A tryptophan on a surface loop, flanked by a tyrosine and a glutamate, marks this site on a bacterial Mut7-C RNAse domain-containing protein. Nearby helices add leucines, arginines and lysines. The binder is a 124-residue nanobody.

Target sequence: MENPLFLTQTHLSRVALWLTLFGYPTKVVTKLTKKEISLCTGGRCKVLTTSRRLEKTLKNLKVEYLILPNWEDWKTQLCMVLKHFNLKPNLSLNYCPLCLGKLKPVTPEEVKGKIPEGALRCGKNFTICPFCGKVYWEGGHKRLMKKTLKQLKLRCGDLFNSL

Starting nanobody: QVQLQESGGGLVQPGGSLRLSCAASGFIVYDYDMSWVRQAPGEGREWVSGILEGDDDTDYADSVKGRFTIARDNVKNTLYLLMDSLKSDDTAVYYCAKDLGPGLFDFEAFVESWGQGTQVTVSS

Predicted complex (target, then binder):
Amino acid sequence: MENPLFLTQTHLSRVALWLTLFGYPTKVVTKLTKKEISLCTGGRCKVLTTSRRLEKTLKNLKVEYLILPNWEDWKTQLCMVLKHFNLKPNLSLNYCPLCLGKLKPVTPEEVKGKIPEGALRCGKNFTICPFCGKVYWEGGHKRLMKKTLKQLKLRCGDLFNSL
Amino acid sequence: QVQLQESGGGLVQPGGSLRLSCAASGFIVYDYDMSWVRQAPGEGREWVSGILEGDDDTDYADSVKGRFTIARDNVKNTLYLLMDSLKSDDTAVYYCAKDLGPGLFDFEAFVESWGQGTQVTVSS
């Protein structure tokens, strides 16, 4: 599996999911121990946390990081990550949101019997994770995804004027 | 502890109606995206309908649009699926799902937890 760009903990899992969907693979761990943080040394990843207690450790290990306010909702927290690191909220869908493996294109024929028949007829851009075997496609609930993206971009625009 | 309990399934004739319920505990339904997903015999899971956190925006799979309605009761902390004009193709186990966010893809990757399911059988 490829090195993640970001490392974070379970209470930021919605932020991590959306970063991964935007093409910024983000690993979630149960607890950001010194051992876990040390995996990001040498610029290998960046740490996202709400814990100010970790700031001294992060600075001492020279790991790039962002401390997020724990009282804000996940959209605001995600906007702060996007702005701080100058990232774009464009769906890339290149990484498995479950295991962070790089997704491989497949044909509908290759996944027949693994997904609902309606998805085979109406779905587009089928991919598979070679590590966990999950199949992904663009499908019918895209409208809710678009609403969420619109809400996120509006929130980010209101906060930061240029996302 | 998050728990989801589906109920309201059963045997119904084509053209009939059912109301599925999903009683939730351990979290507030209004604060999360919620979905109904179904699995027909020998098939993968199919997203049926979803409702966004906090603003009651809804959407439906094309196969059920106009016939099914998703709703929630915040007092009872319960999600509903009202199914009208049922067809044999609607026969499946129906699951309520607490969703991390609406997905473009296989819903299992975005679902934090599932209920046990309730069987809906539409036969003449």

Every structure and every effect on binding here is a computed prediction, not a measurement. Numbering is sequential along each chain, not by an antibody scheme. Mutations are always in the binder, whose recognition loops are CDR1, CDR2 and CDR3. Each round is built on and compared with the current lead, the best design so far.

## Round 1: position 101

Q: Does predicted binding go up, go down or stay flat after p.Gly101Ala?

A: Up, and this becomes the current lead. Glycine at this CDR3 position has no lasting contact, while alanine grazes target Leu17, Trp18, Leu21 and Met145. Binder Leu104 also settles against target Leu21. The methyl group may fill a small hydrophobic gap or steady the loop.

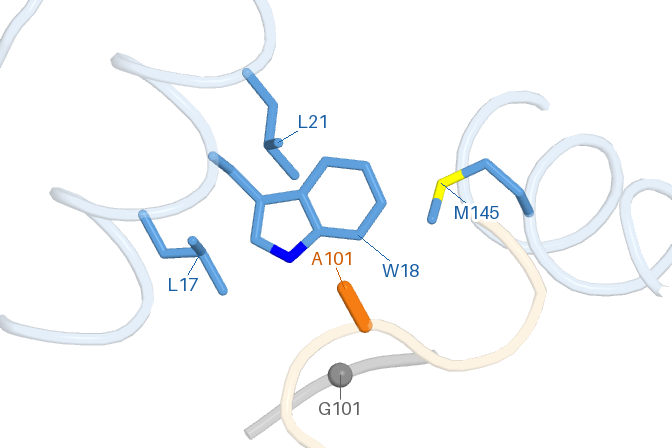
The p.Gly101Ala site, with the old residue gray, the new one orange, and target Leu17, Trp18, Leu21 and Met145 blue. Here and below, any dashes link polar atoms that lie close in one sampled model; the text goes by what most predictions agree on, which may be fewer bonds.

## Round 2: positions 104, 105 and 110

Q: Is p.Leu104Phe/p.Phe105Gly/p.Phe110Tyr predicted to strengthen or weaken binding?

A: It is predicted to strengthen it, and all three CDR3 mutations carry forward. Phe104 keeps target Met145 and trades Leu21 for Leu93 and Lys142. Gly105 gives up broad hydrophobic packing, but Tyr110 picks up target Leu21 and Tyr136 from that patch. The rings may now share the surface better, though no single mutation can take the credit.

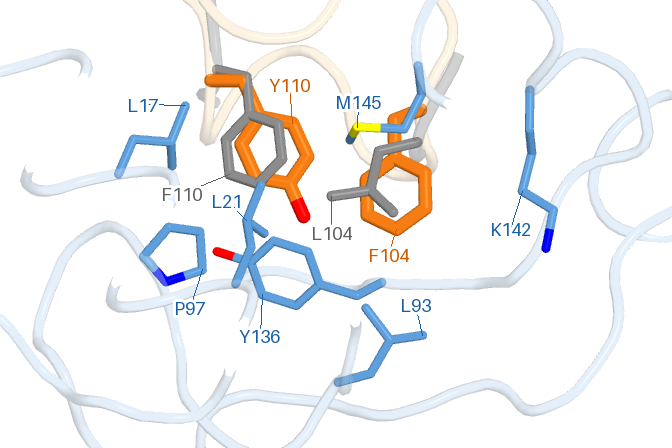
p.Leu104Phe/p.Phe110Tyr with target Leu17, Leu21, Leu93, Pro97, Tyr136, Lys142 and Met145.

## Round 3: position 59

Q: Is p.Asp59Leu computed to be affinity-enhancing, affinity-reducing or neutral?

A: Strongly affinity-reducing in the prediction, so the current lead stays. Asp59 in CDR2 rests against target Arg143 and Leu144 and forms a salt bridge with the arginine. With leucine, the binder cannot be placed reliably. A purely hydrophobic side chain probably suits this charged edge poorly.

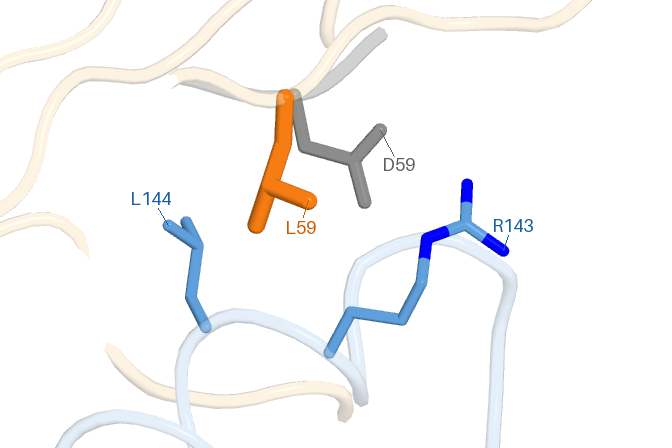
p.Asp59Leu with target Arg143 and Leu144.

## Round 4: positions 52, 59 and 105

Q: Is it true that p.Leu52Val/p.Asp59Glu/p.Gly105Pro would impair recognition of the target?

A: True, predicted recognition is far poorer, and the set is dropped. In CDR2, the shorter Val52 loses target Lys147, while Glu59 forms salt bridges with target Arg143 and Lys147. Pro105 only brushes target Trp137 and His141. The binder shifts, and its Asp57 parts from target Arg143 and Leu144, so the new pairing may come at the expense of overall fit.

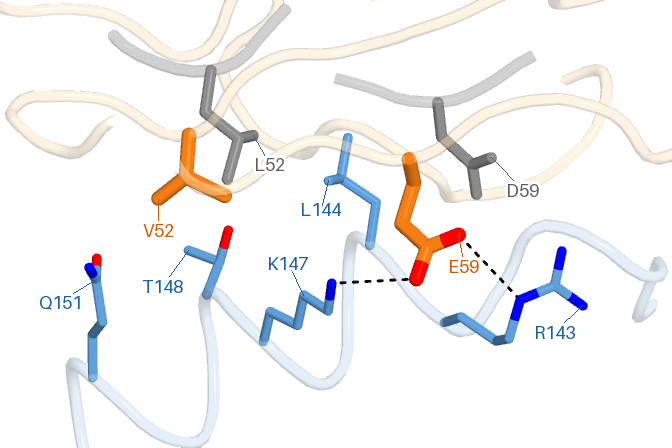
p.Leu52Val/p.Asp59Glu with target Arg143, Leu144, Lys147, Thr148 and Gln151.

## Round 5: position 59

Q: Would you expect p.Asp59Glu alone to loosen the binder's hold?

A: Yes, the modelled hold loosens, so Asp59 stays. Glutamate keeps the charge, but here it hydrogen-bonds to the backbone of target Arg143 and Leu144 instead of making the salt bridge. Binder Leu100 also leaves target Arg14 and Leu17. Side-chain length seems to matter at 59 even when charge is preserved.

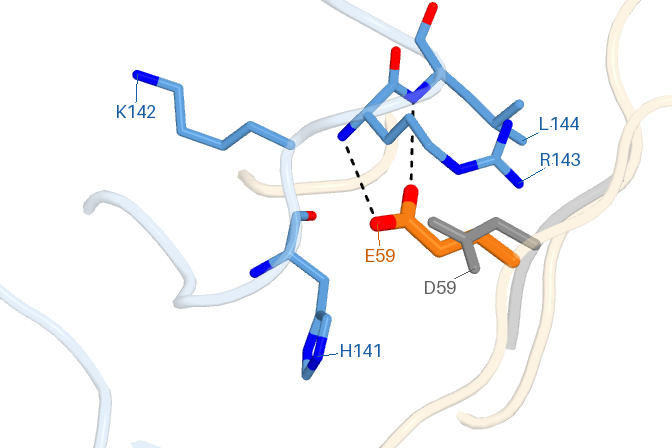
p.Asp59Glu with target His141, Lys142, Arg143 and Leu144.

## Round 6: positions 32 and 110

Q: Up, down or flat: where does predicted binding go after p.Tyr32Phe/p.Tyr110Asn?

A: Far down, and both tyrosines are retained. Phe32 in CDR1 only skims target Arg14, which tyrosine lies against. Asn110 exchanges packing on target Leu17, Leu21, Pro97 and Tyr136 for a faint touch of Leu17. A small polar residue probably covers this hydrophobic patch badly, although the two effects are not separated.

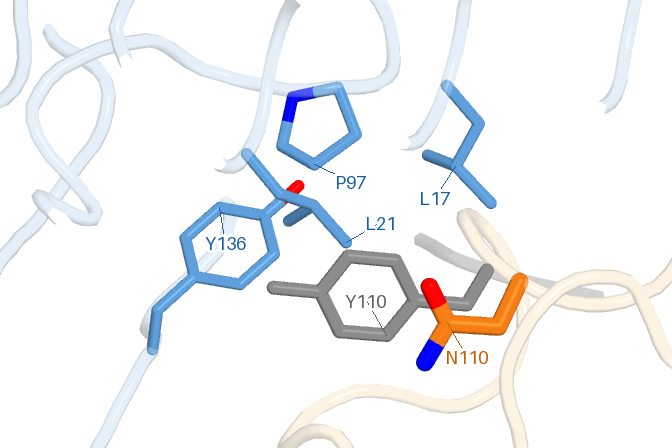
p.Tyr110Asn with target Leu17, Leu21, Pro97 and Tyr136.

## Round 7: position 109

Q: Should p.Ala109Lys strengthen or weaken binding?

A: It is predicted to weaken it greatly and is not kept. Ala109 in CDR3 tucks against target Leu98 and Tyr136. Lysine keeps the leucine contact, loses the tyrosine and brings its positive charge close to target Lys134. Repulsion and bulk are both plausible causes.

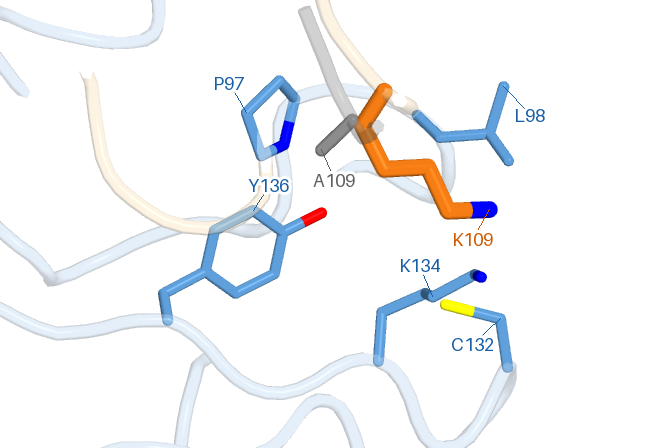
p.Ala109Lys with target Pro97, Leu98, Cys132, Lys134 and Tyr136.

## Round 8: positions 57 and 110

Q: Would you class p.Asp57Val/p.Tyr110Phe as affinity-enhancing, affinity-reducing or neutral?

A: Affinity-reducing, as computed, so the current lead stands. Val57 in CDR2 still touches target Lys147 but cannot make aspartate's salt bridges to it and Arg143. Binder Lys65 also ends up near that like-charged arginine. Phe110 keeps target Leu17, Leu21 and Pro97 but loses Tyr136. Either mutation could contribute.

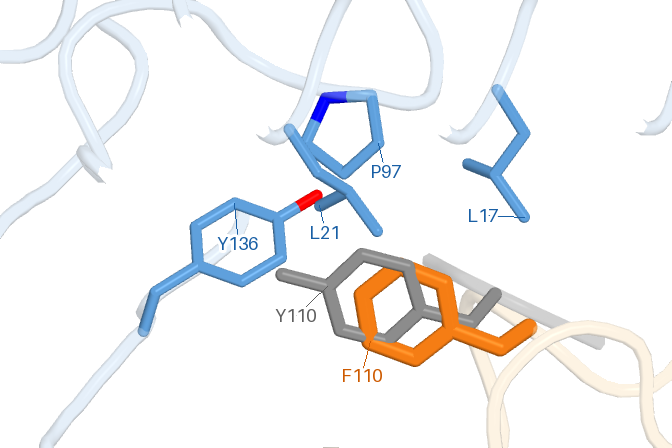
p.Tyr110Phe with target Leu17, Leu21, Pro97 and Tyr136.

## Round 9: positions 59, 104 and 106

Q: True or false: p.Asp59Asn/p.Phe104Met/p.Asp106Ile would impair recognition?

A: True, predicted recognition suffers badly, and none is kept. No dependable bound arrangement emerges, so only the old contacts offer clues. The mutations remove the charge facing target Arg143, the ring lying on target Leu93, Lys142 and Met145, and a polar group beside target Tyr136 and Trp137.

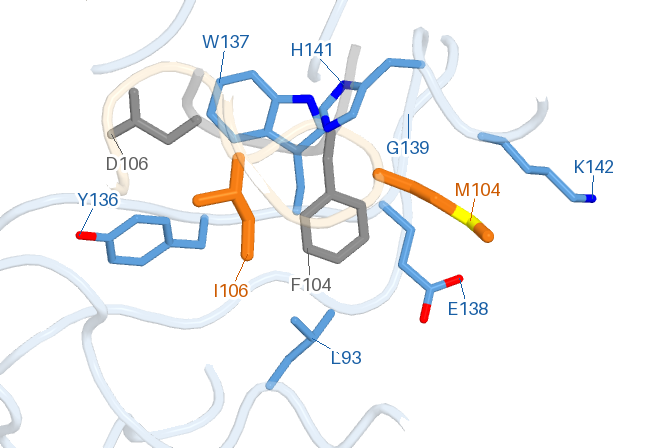
p.Phe104Met/p.Asp106Ile with target Leu93, Tyr136, Trp137, Glu138, Gly139, His141 and Lys142.

## Round 10: positions 59, 100 and 105

Q: Is p.Asp59Glu/p.Leu100Thr/p.Gly105Leu likely to loosen the hold?

A: Yes, the predicted hold is much looser, and the current lead is unchanged. Glu59 lacks the salt bridge to target Arg143, and Thr100 in CDR3 loses leucine's contact with target Arg14 and Leu17. Leu105 gains packing on target Leu93 and Tyr136, but this apparently cannot make up for the losses.

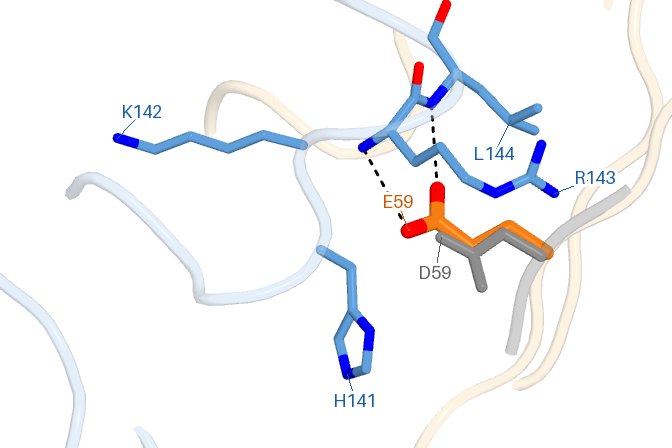
p.Asp59Glu with target His141, Lys142, Arg143 and Leu144.

## Round 11: positions 57 and 100

Q: Is binding up, down or flat after p.Asp57His/p.Leu100Trp?

A: Down in the prediction, so both are set aside. His57 stays against target Leu144 and Lys147, but the salt bridges to Arg143 and Lys147 vanish. The bulky Trp100 leaves target Arg14 and Leu17 for Leu144. Lost charge pairing and a displaced side chain may each play a part.

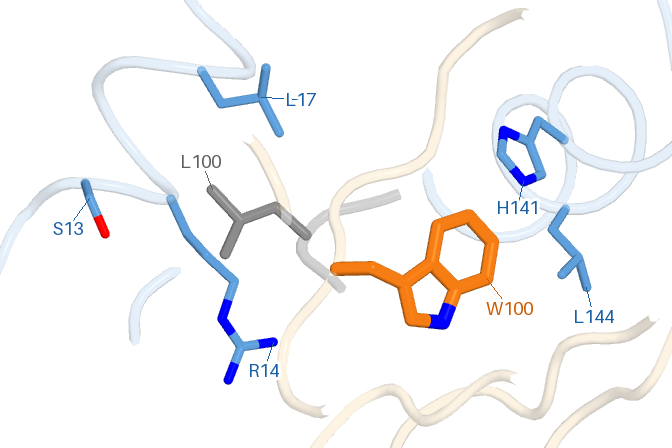
p.Leu100Trp with target Ser13, Arg14, Leu17, His141 and Leu144.

## Round 12: positions 31 and 103

Q: Does p.Asp31Gln/p.Gly103Ile strengthen or weaken predicted binding?

A: It weakens predicted binding, and neither carries forward. Position 31 in CDR1 loses its backbone hydrogen bond to target Arg14. Gly103 in CDR3 grazes target His141 and Lys142, whereas isoleucine grazes Leu21 and Met145. The binder moves, and its Phe104 comes off target Leu93 and Met145, suggesting that a branched residue may distort the loop.

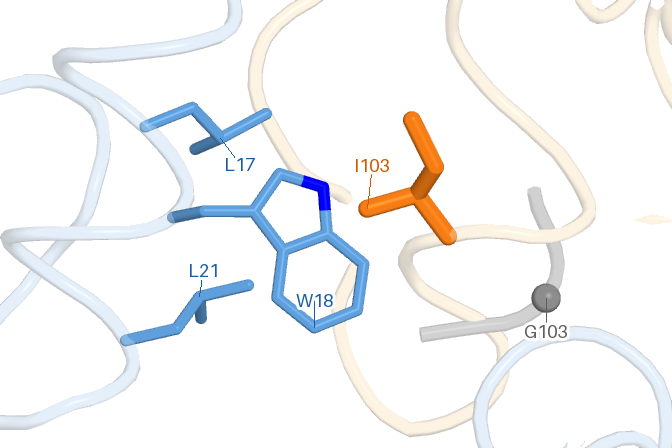
p.Gly103Ile, with the old binder laid onto the new pose, beside target Leu17, Trp18 and Leu21.

## Round 13: positions 28 and 106

Q: Is p.Ile28Thr/p.Asp106Asn affinity-enhancing, affinity-reducing or neutral?

A: Strongly affinity-enhancing in the prediction, making it the current lead. Asn106 in CDR3 keeps the packing on target Tyr136 and Trp137 and adds a hydrogen bond to the Val135 backbone. An amide can donate such a bond, which charged aspartate cannot. The gain comes although binder Glu108 loses its salt bridge to target Lys134. Position 28 in CDR1 has no stable contact before or after, but an indirect contribution is possible.

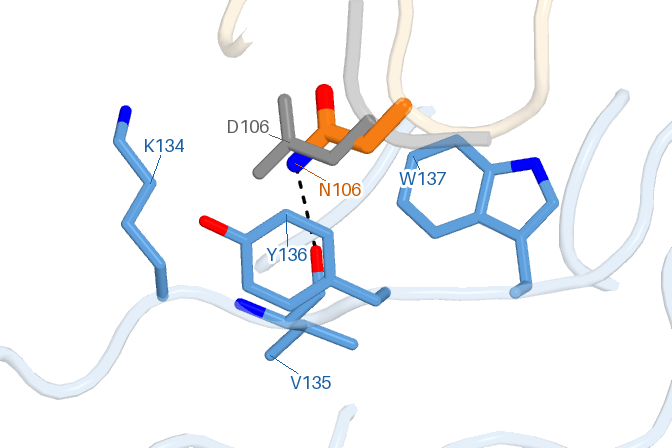
p.Asp106Asn with target Lys134, Val135, Tyr136 and Trp137.

## Round 14: positions 57, 103 and 106

Q: Is it true that p.Asp57Glu/p.Gly103Pro/p.Asn106Gln would impair recognition?

A: Not true; predicted recognition improves, and this becomes the current lead. Glu57 preserves the salt bridges to target Arg143 and Lys147. Gln106 keeps the bond to target Val135 and adds a backbone-to-backbone hydrogen bond with Trp137. Pro103 makes only light contact but may stiffen CDR3, where Leu100 and Pro102 now engage target Trp18. The individual contributions are unresolved.

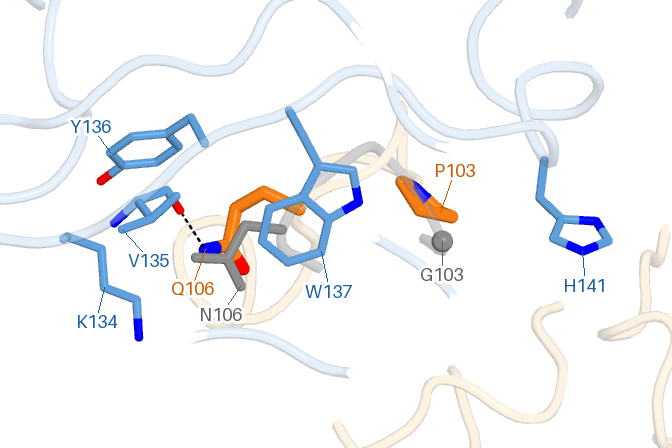
p.Gly103Pro/p.Asn106Gln with target Lys134, Val135, Tyr136, Trp137 and His141.

## Round 15: positions 57, 104 and 106

Q: Would you expect p.Glu57Asp/p.Phe104Tyr/p.Gln106Asn to loosen the hold?

A: No, the modelled hold is about the same, and the current lead remains. Asp57 still pairs with target Arg143 and Lys147, Tyr104 covers the same surface as phenylalanine, and Asn106 still bonds to target Val135. Backbone bonds to target Gly139 and Trp137 drop out, but preserving the acid, ring and amide seems sufficient.

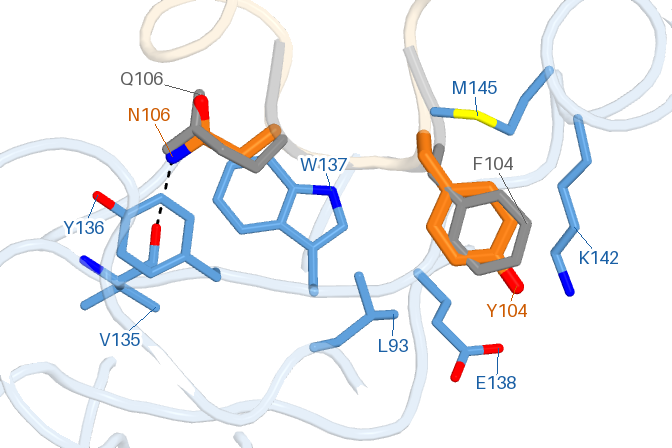
p.Phe104Tyr/p.Gln106Asn with target Leu93, Val135, Tyr136, Trp137, Glu138, Lys142 and Met145.

## Round 16: positions 103, 104 and 110

Q: Does predicted binding go up, go down or stay flat after p.Pro103Gly/p.Phe104Leu/p.Tyr110Leu?

A: Far down, so the set is discarded. Leu104 keeps target Met145 and gains Leu21 but loses Leu91, Leu93, Glu138 and Lys142. Leu110 holds target Pro97 but releases Leu17 and Leu21. Gly103 makes little contact, and binder Leu100 and Pro102 lose target Trp18. Smaller side chains and a more flexible loop are plausible joint causes.

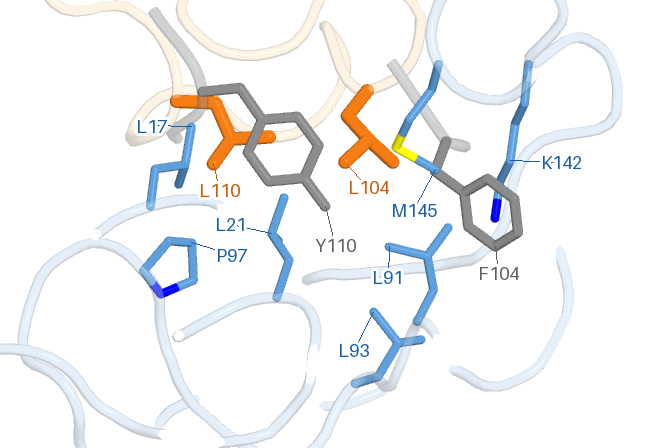
p.Phe104Leu/p.Tyr110Leu with target Leu17, Leu21, Leu91, Leu93, Pro97, Lys142 and Met145.

## The overall best

The round 14 design ranks highest, with a confidently modelled interface and predicted binding far better than the start. It carries p.Ile28Thr/p.Asp57Glu/p.Gly101Ala/p.Gly103Pro/p.Leu104Phe/p.Phe105Gly/p.Asp106Gln/p.Phe110Tyr.

Final sequence: QVQLQESGGGLVQPGGSLRLSCAASGFTVYDYDMSWVRQAPGEGREWVSGILEGDDETDYADSVKGRFTIARDNVKNTLYLLMDSLKSDDTAVYYCAKDLAPPFGQFEAYVESWGQGTQVTVSS

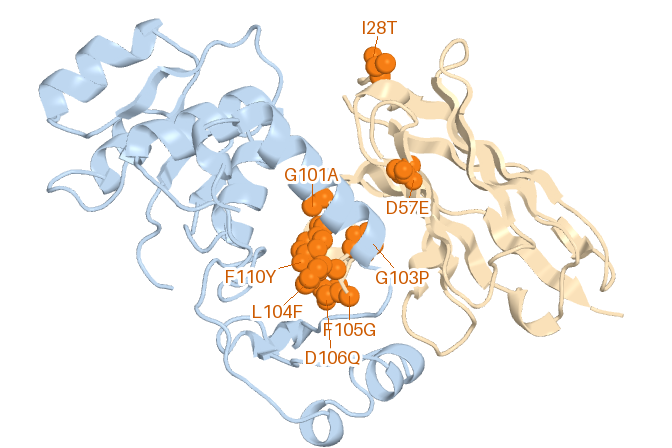
The whole final complex, with the target pale blue, the binder pale orange and side chains that differ from the start as orange spheres.

## What this target wants

In CDR3, the predictions favor aromatic rings at 104, against target Leu91, Leu93 and Met145, and at 110, against target Leu17, Leu21 and Pro97. They favor asparagine or glutamine at 106 to bond with the target's Val135 backbone. Alanine suits 101, beside target Trp18, and 109, beside target Tyr136. Leucine at 100 and proline at 103 complete the preferred loop.

In CDR2, they favor acids facing the target's basic residues: aspartate or glutamate at 57 for Arg143 and Lys147, and specifically aspartate at 59, although it only packs on target Leu144 in the final model. Binder Glu53, never varied, pairs with target Arg14 and Lys75.

The predictions argue against lysine at 109 and any tested replacement of binder Asp59. Less certainly, since the evidence comes from combined mutations, they also disfavor losing the charge at 57, replacing leucine at 100, placing isoleucine at 103 and removing the rings at 104 and 110.